Biochemist: The target is mouse FYVE, RhoGEF and PH domain-containing protein 5 (Fgd5), and the binder is a nanobody.

Target sequence: RALVIAQELLSSEKAYVQMLQHLSLDFHGAVLRALENVEQEGREPLAQEELRQGLRELPAICDLHQGILESLEQRLGDCGEGQPQVADIFLAREQEFEHHAAHILQFDRYLGLLAESCLLSPRLATTVREFEQSSQGGGQSMKHRMLRVVQRLFQYQVLLTDYLNNLCPDSAEYDNTQSALTLISKVTDRANES

Starting nanobody: QLQLVETGGGLVKPGGSLRLSCVVSGFTFSRYWMAWVRQAPGKELEWVSSISSSGSYTYYEDSVKGRFTISTDNAKNTLYLQMSSLKPEDTAVYYCARESIYDRTLDEYFDHWGQGTQVTVSS

How does it sit?

Structural biologist: Every structure and change in binding here is computed, not measured. Numbering runs sequentially along each chain, without an antibody scheme. The nanobody covers a mostly helical surface. Its W33, Y57 and Y59 gather around target L147 and F154, while CDR3 spreads across target H144, R148 and Q155. The framework joins in, with W47 against target K143 and H144.

Biochemist: Does the W33F, S54G, L106F mutant weaken or strengthen the association?

Structural biologist: It is predicted to weaken it, so the starting design stays. In CDR1, F33 keeps target Q151 and F154 but loses L147. In CDR3, F106 keeps target M19 and adds R148, while position 54 in CDR2 has no lasting partner. The smaller ring at 33 may cover the hydrophobic patch less well, though that mutation isn't isolated.

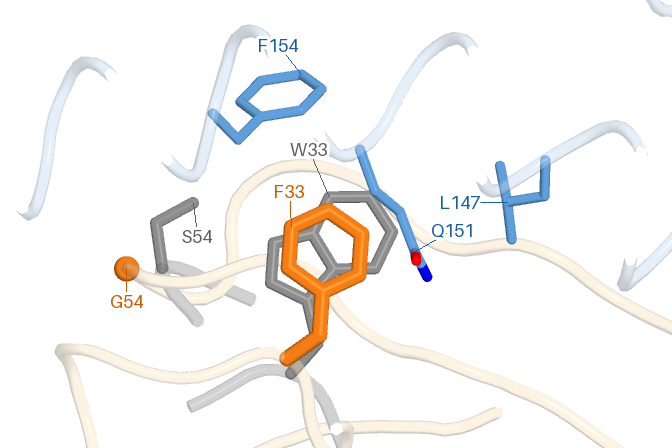
W33F and S54G, with old side chains in gray, new ones in orange, and target L147, Q151 and F154 in blue. Only one of the repeated predictions is pictured each time, with dashes for its possible hydrogen bonds; the description keeps to bonds found in a majority of the models.

Biochemist: Is S54G with R104K an upgrade or a downgrade?

Structural biologist: A sideways move in the predictions, and it isn't kept. G54 stays clear of the target. In CDR3, R104 only grazes target A15, and the similarly positive lysine grazes S11 and A15. Elsewhere, binder W33 trades target L147 for V150.

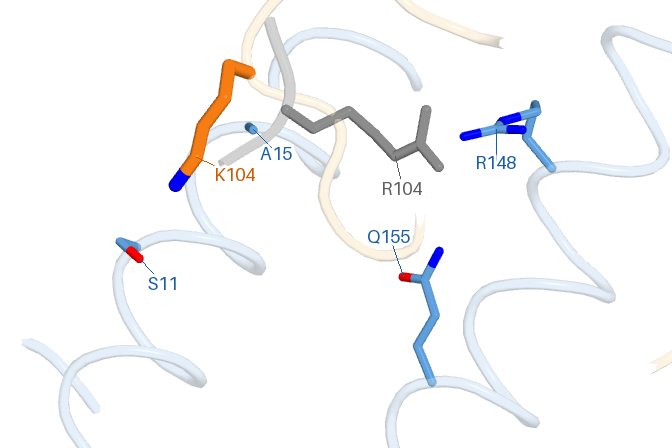
R104K, with target S11, A15, R148 and Q155.

Biochemist: S54G with S100T: good idea or bad idea for binding?

Structural biologist: Good idea; predicted affinity rises slightly, making this the current lead. In CDR3, the S100 backbone hydrogen-bonds to target R148 and Q155, whereas T100 just brushes Q155. However, binder I101 gains a backbone hydrogen bond to target Q155, and binder Y102 meets target S12. Branched threonine might adjust the loop, but neither mutation can take sole credit.

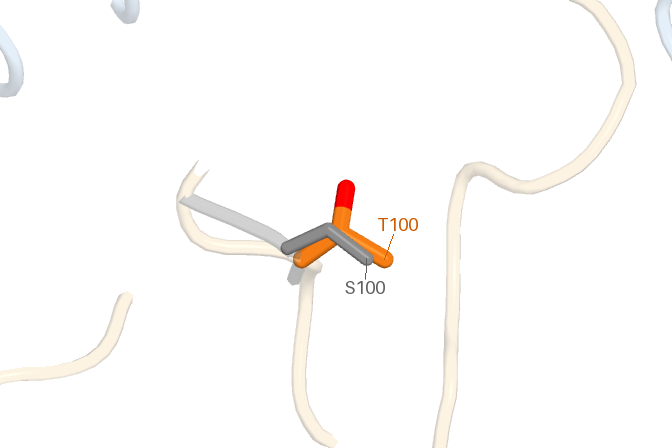
The binder's S100T mutation.

Biochemist: With T100S and T105P, does the binder become less sticky?

Structural biologist: Yes, less sticky as modelled, so the current lead stands. Position 100 still skims target Q155, and neither residue at 105 makes a stable contact. Yet the pose shifts, and binder E99 and I101 lose hydrogen bonds to target H144 and Q155, respectively. Proline's constrained backbone may reshape CDR3.

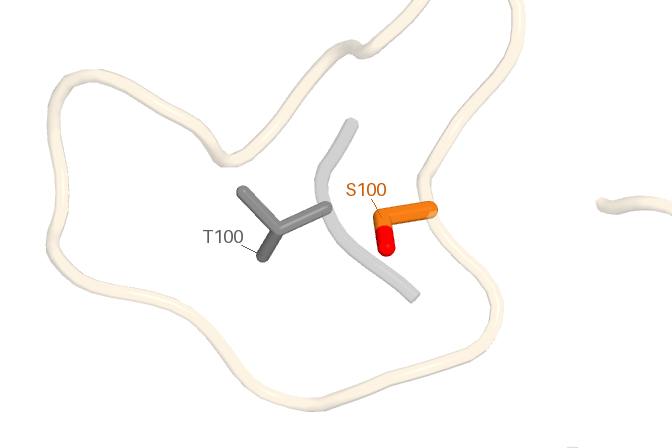
The binder's T100S mutation.

Biochemist: Hypothetically, would T100S, D107S and E108P make binding worse or better?

Structural biologist: Slightly worse, by prediction, and they are dropped. S100 recovers its backbone bond to target R148, but S107 gives up the aspartate's contact with target Q136. Binder position 108 has no steady partner either way. Binder D103 also loses a salt bridge to target R148, perhaps because the loop rearranges.

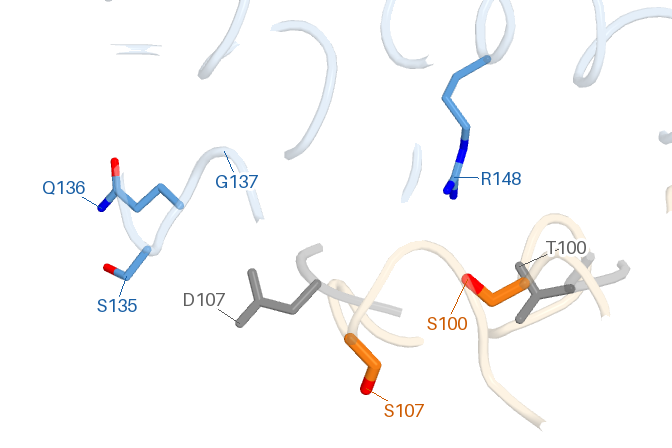
D107S and T100S, with target S135, Q136, G137 and R148.

Biochemist: Does R31K with T100S weaken or strengthen the association?

Structural biologist: It is expected to do neither, so the current lead remains. In that design, R31 of CDR1 has no lasting contact, while K31 lies against target V158 and pairs with D162. S100 bonds to target Q155 through its backbone, but binder D107 leaves target Q136. A new salt bridge doesn't guarantee a gain.

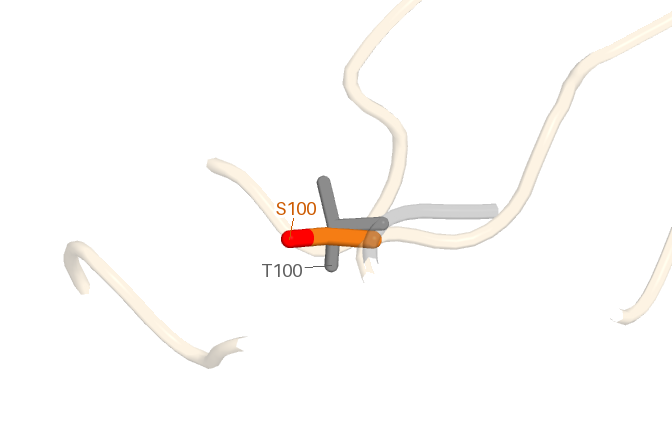
T100S in the binder.

Biochemist: Is T100S with L106F an upgrade or a downgrade?

Structural biologist: Neither, as computed, and it isn't adopted. L106 touches target Q18 and M19, while phenylalanine keeps only M19. S100 regains backbone bonds to target R148 and Q155 as binder I101 loses its own to Q155. These exchanges may cancel out.

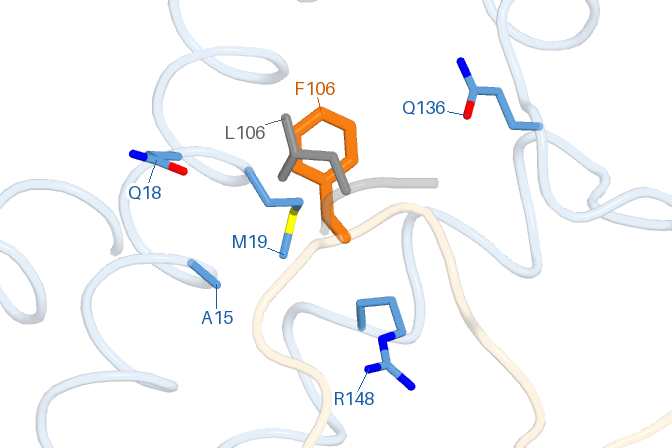
L106F, with target A15, Q18, M19, Q136 and R148.

Biochemist: S56K with T100S: good idea or bad?

Structural biologist: Good; modelled affinity edges up. In CDR2, S56 has no regular partner, but the long, positive lysine reaches target D189 for a salt bridge, which plausibly helps. S100 also replaces a glancing contact with backbone bonds to target R148 and Q151, so the credit is uncertain. The current lead is now the starting design plus S54G and S56K.

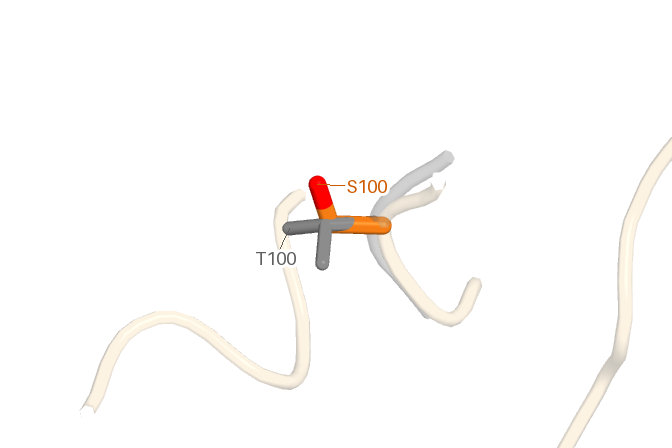
A close view of T100S.

Biochemist: With K56S and D107P, does the binder become less sticky?

Structural biologist: Yes, it is predicted to be less sticky, and both are discarded. S56 loses the bridge to target D189, and P107 loses the aspartate's contacts with target S135 and Q136. The nanobody shifts, and framework L45 and W47 lose contacts with the target loop at G138 and G139. Proline may suit this stretch of CDR3 poorly.

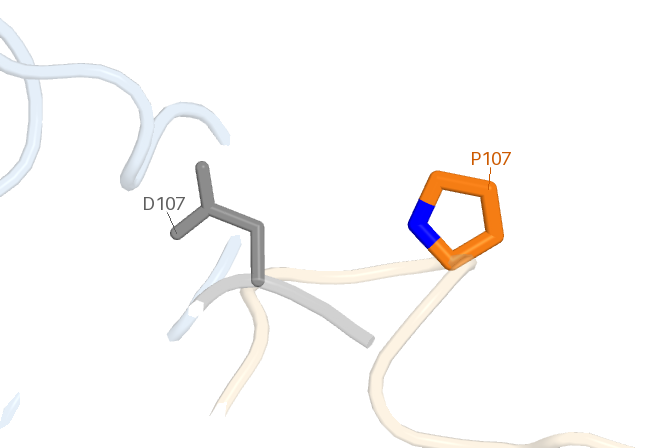
D107P, with the old binder laid onto the new pose.

Biochemist: Would S53P with K56S make binding worse or better?

Structural biologist: A little worse in the predictions, so the current lead holds. In CDR2, P53 rests on target F154, which serine only brushes. But the bridge from position 56 to target D189 goes, as does binder W47's backbone bond to target G139. The added packing apparently doesn't cover the losses.

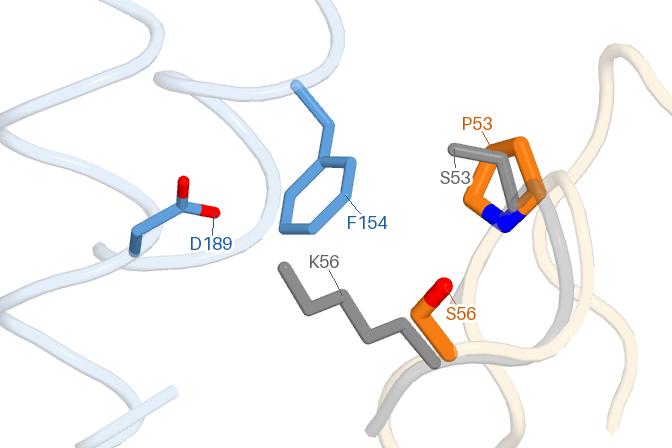
S53P and K56S, with target F154 and D189.

Biochemist: Does combining K56S, K65R, R98K, D103E and T105S weaken or strengthen the association?

Structural biologist: It strengthens the predicted association, and this becomes the current lead. In CDR3, D103 hardly reaches target A15 and R148, whereas glutamate, one carbon longer, forms a salt bridge with R148. Framework R65 keeps lysine's bridge to target D108 and still sits near the like-charged K143. Positions 98 and 105 have no steady contacts before or after. S56 gives up target D189, while binder R31 and Y32 gain contacts with target V158. E103 is a plausible contributor, but the mutations come together.

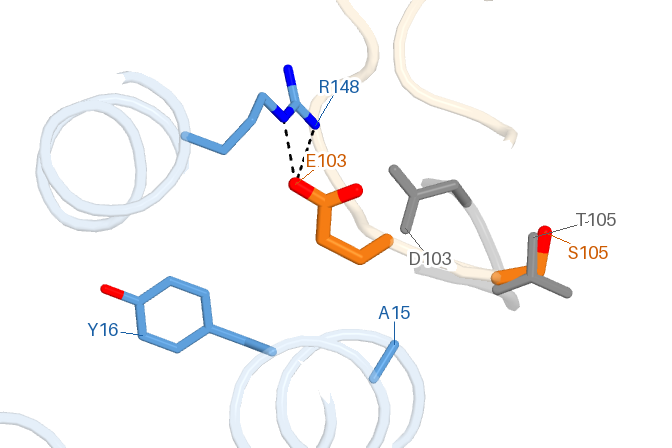
D103E and T105S, with target A15, Y16 and R148.

Biochemist: Is I101V alone an upgrade or a downgrade?

Structural biologist: Neither; computed binding is about level, and I101 stays. Both side chains lie against target Q155, V158 and L159, suggesting that the slightly smaller hydrophobic residue is enough at this CDR3 position.

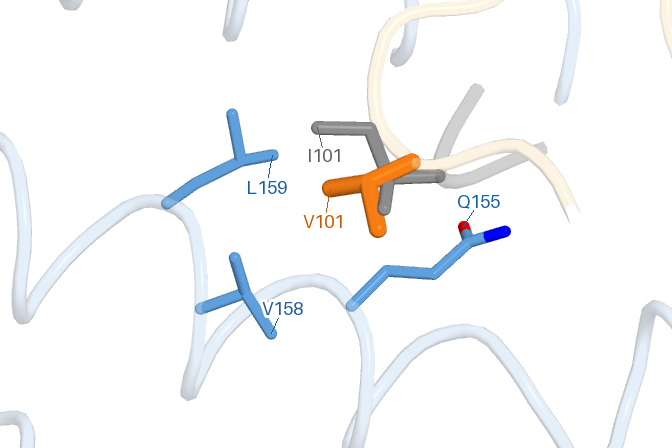
I101V, with target Q155, V158 and L159.

Biochemist: S53P, I101V and L106E together: good idea or bad?

Structural biologist: Neither, really. Predicted binding holds steady, and so does the current lead. P53 settles more fully on target F154, and V101 keeps isoleucine's partners. E106 exchanges target M19 for a salt bridge with R145 and a backbone bond to R148. Binder Y57 comes away from target I104 and F154, possibly offsetting those gains.

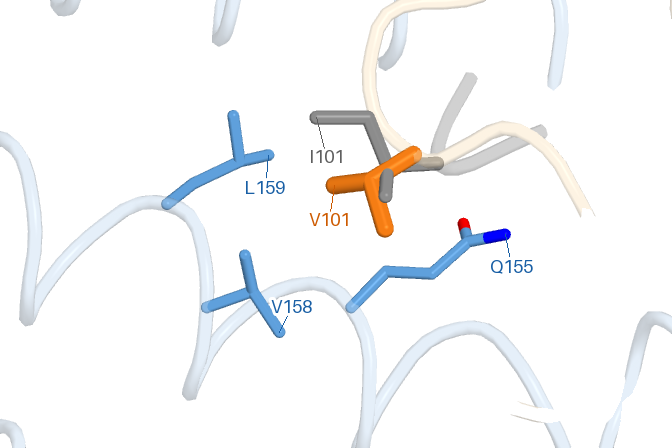
I101V beside target Q155, V158 and L159.

Biochemist: With Y102E, does the binder become less sticky?

Structural biologist: Yes, far less sticky by prediction, so tyrosine stays. In CDR3, Y102 rests on target S12, while glutamate merely grazes target Q155. The pose changes, and binder R31 and Y32 lose their contacts with target V158. This single mutation accounts for the drop. I infer that the ring helps seat the loop, and a negative charge may also be unwelcome near target E8.

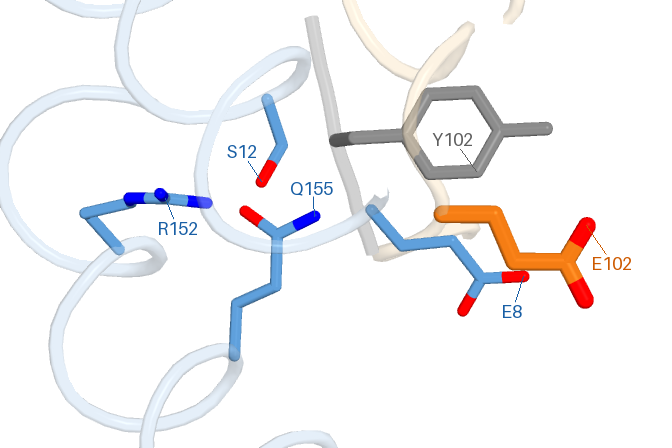
Y102E, with target E8, S12, R152 and Q155.

Biochemist: Hypothetically, would Y57H, E103M and L106E make binding worse or better?

Structural biologist: Neither, as modelled, and they aren't carried forward. In CDR2, H57 keeps target F154 and A191 but loses I104 and the hydrogen bonds to the T188 and N192 backbones. M103 replaces its salt bridge with packing against target A15, Y16 and R148. E106 keeps target M19 and adds hydrogen bonds to H22 and R148. The bridge from 103 therefore seems replaceable, at least in this company.

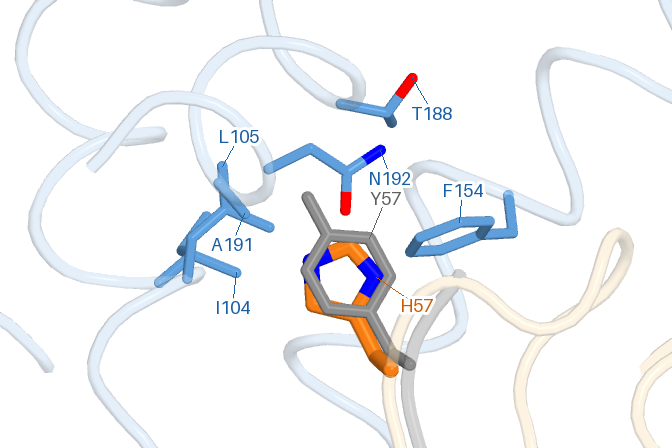
Y57H, with target I104, F154, T188, A191 and N192.

Biochemist: Which design is best overall?

Structural biologist: The current lead, carrying S54G, K65R, R98K, D103E and T105S. It is predicted to bind far better than the starting design, with moderate confidence in the interface.

Final sequence: QLQLVETGGGLVKPGGSLRLSCVVSGFTFSRYWMAWVRQAPGKELEWVSSISSGGSYTYYEDSVRGRFTISTDNAKNTLYLQMSSLKPEDTAVYYCAKESIYERSLDEYFDHWGQGTQVTVSS

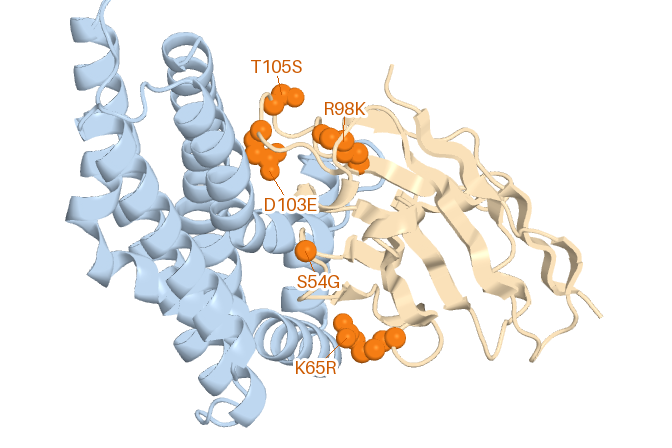
The final complex, with the target pale blue, the binder pale orange, and side chains that differ from the start as orange spheres.

Biochemist: What does this target want from a binder?

Structural biologist: The predictions favor aromatic cover around target L147 and F154, supplied by binder W33, Y57 and Y59. In CDR3, they favor tyrosine at 102 most clearly, accept isoleucine or valine at 101, and tolerate several side chains at 106 in combination with other mutations. The best design meets target R148 with acidic E99 and E103, although methionine can serve at 103 alongside other changes. It sets W47, Y109 and F110 against target H144, and pairs R31, D62 and R65 with target D162, K143 and D108, respectively.

Above all, the predictions argue against glutamate at binder position 102. More tentatively, since these never appear alone, they disfavor shrinking binder W33 to phenylalanine or placing proline at 105, 107 or 108 in CDR3.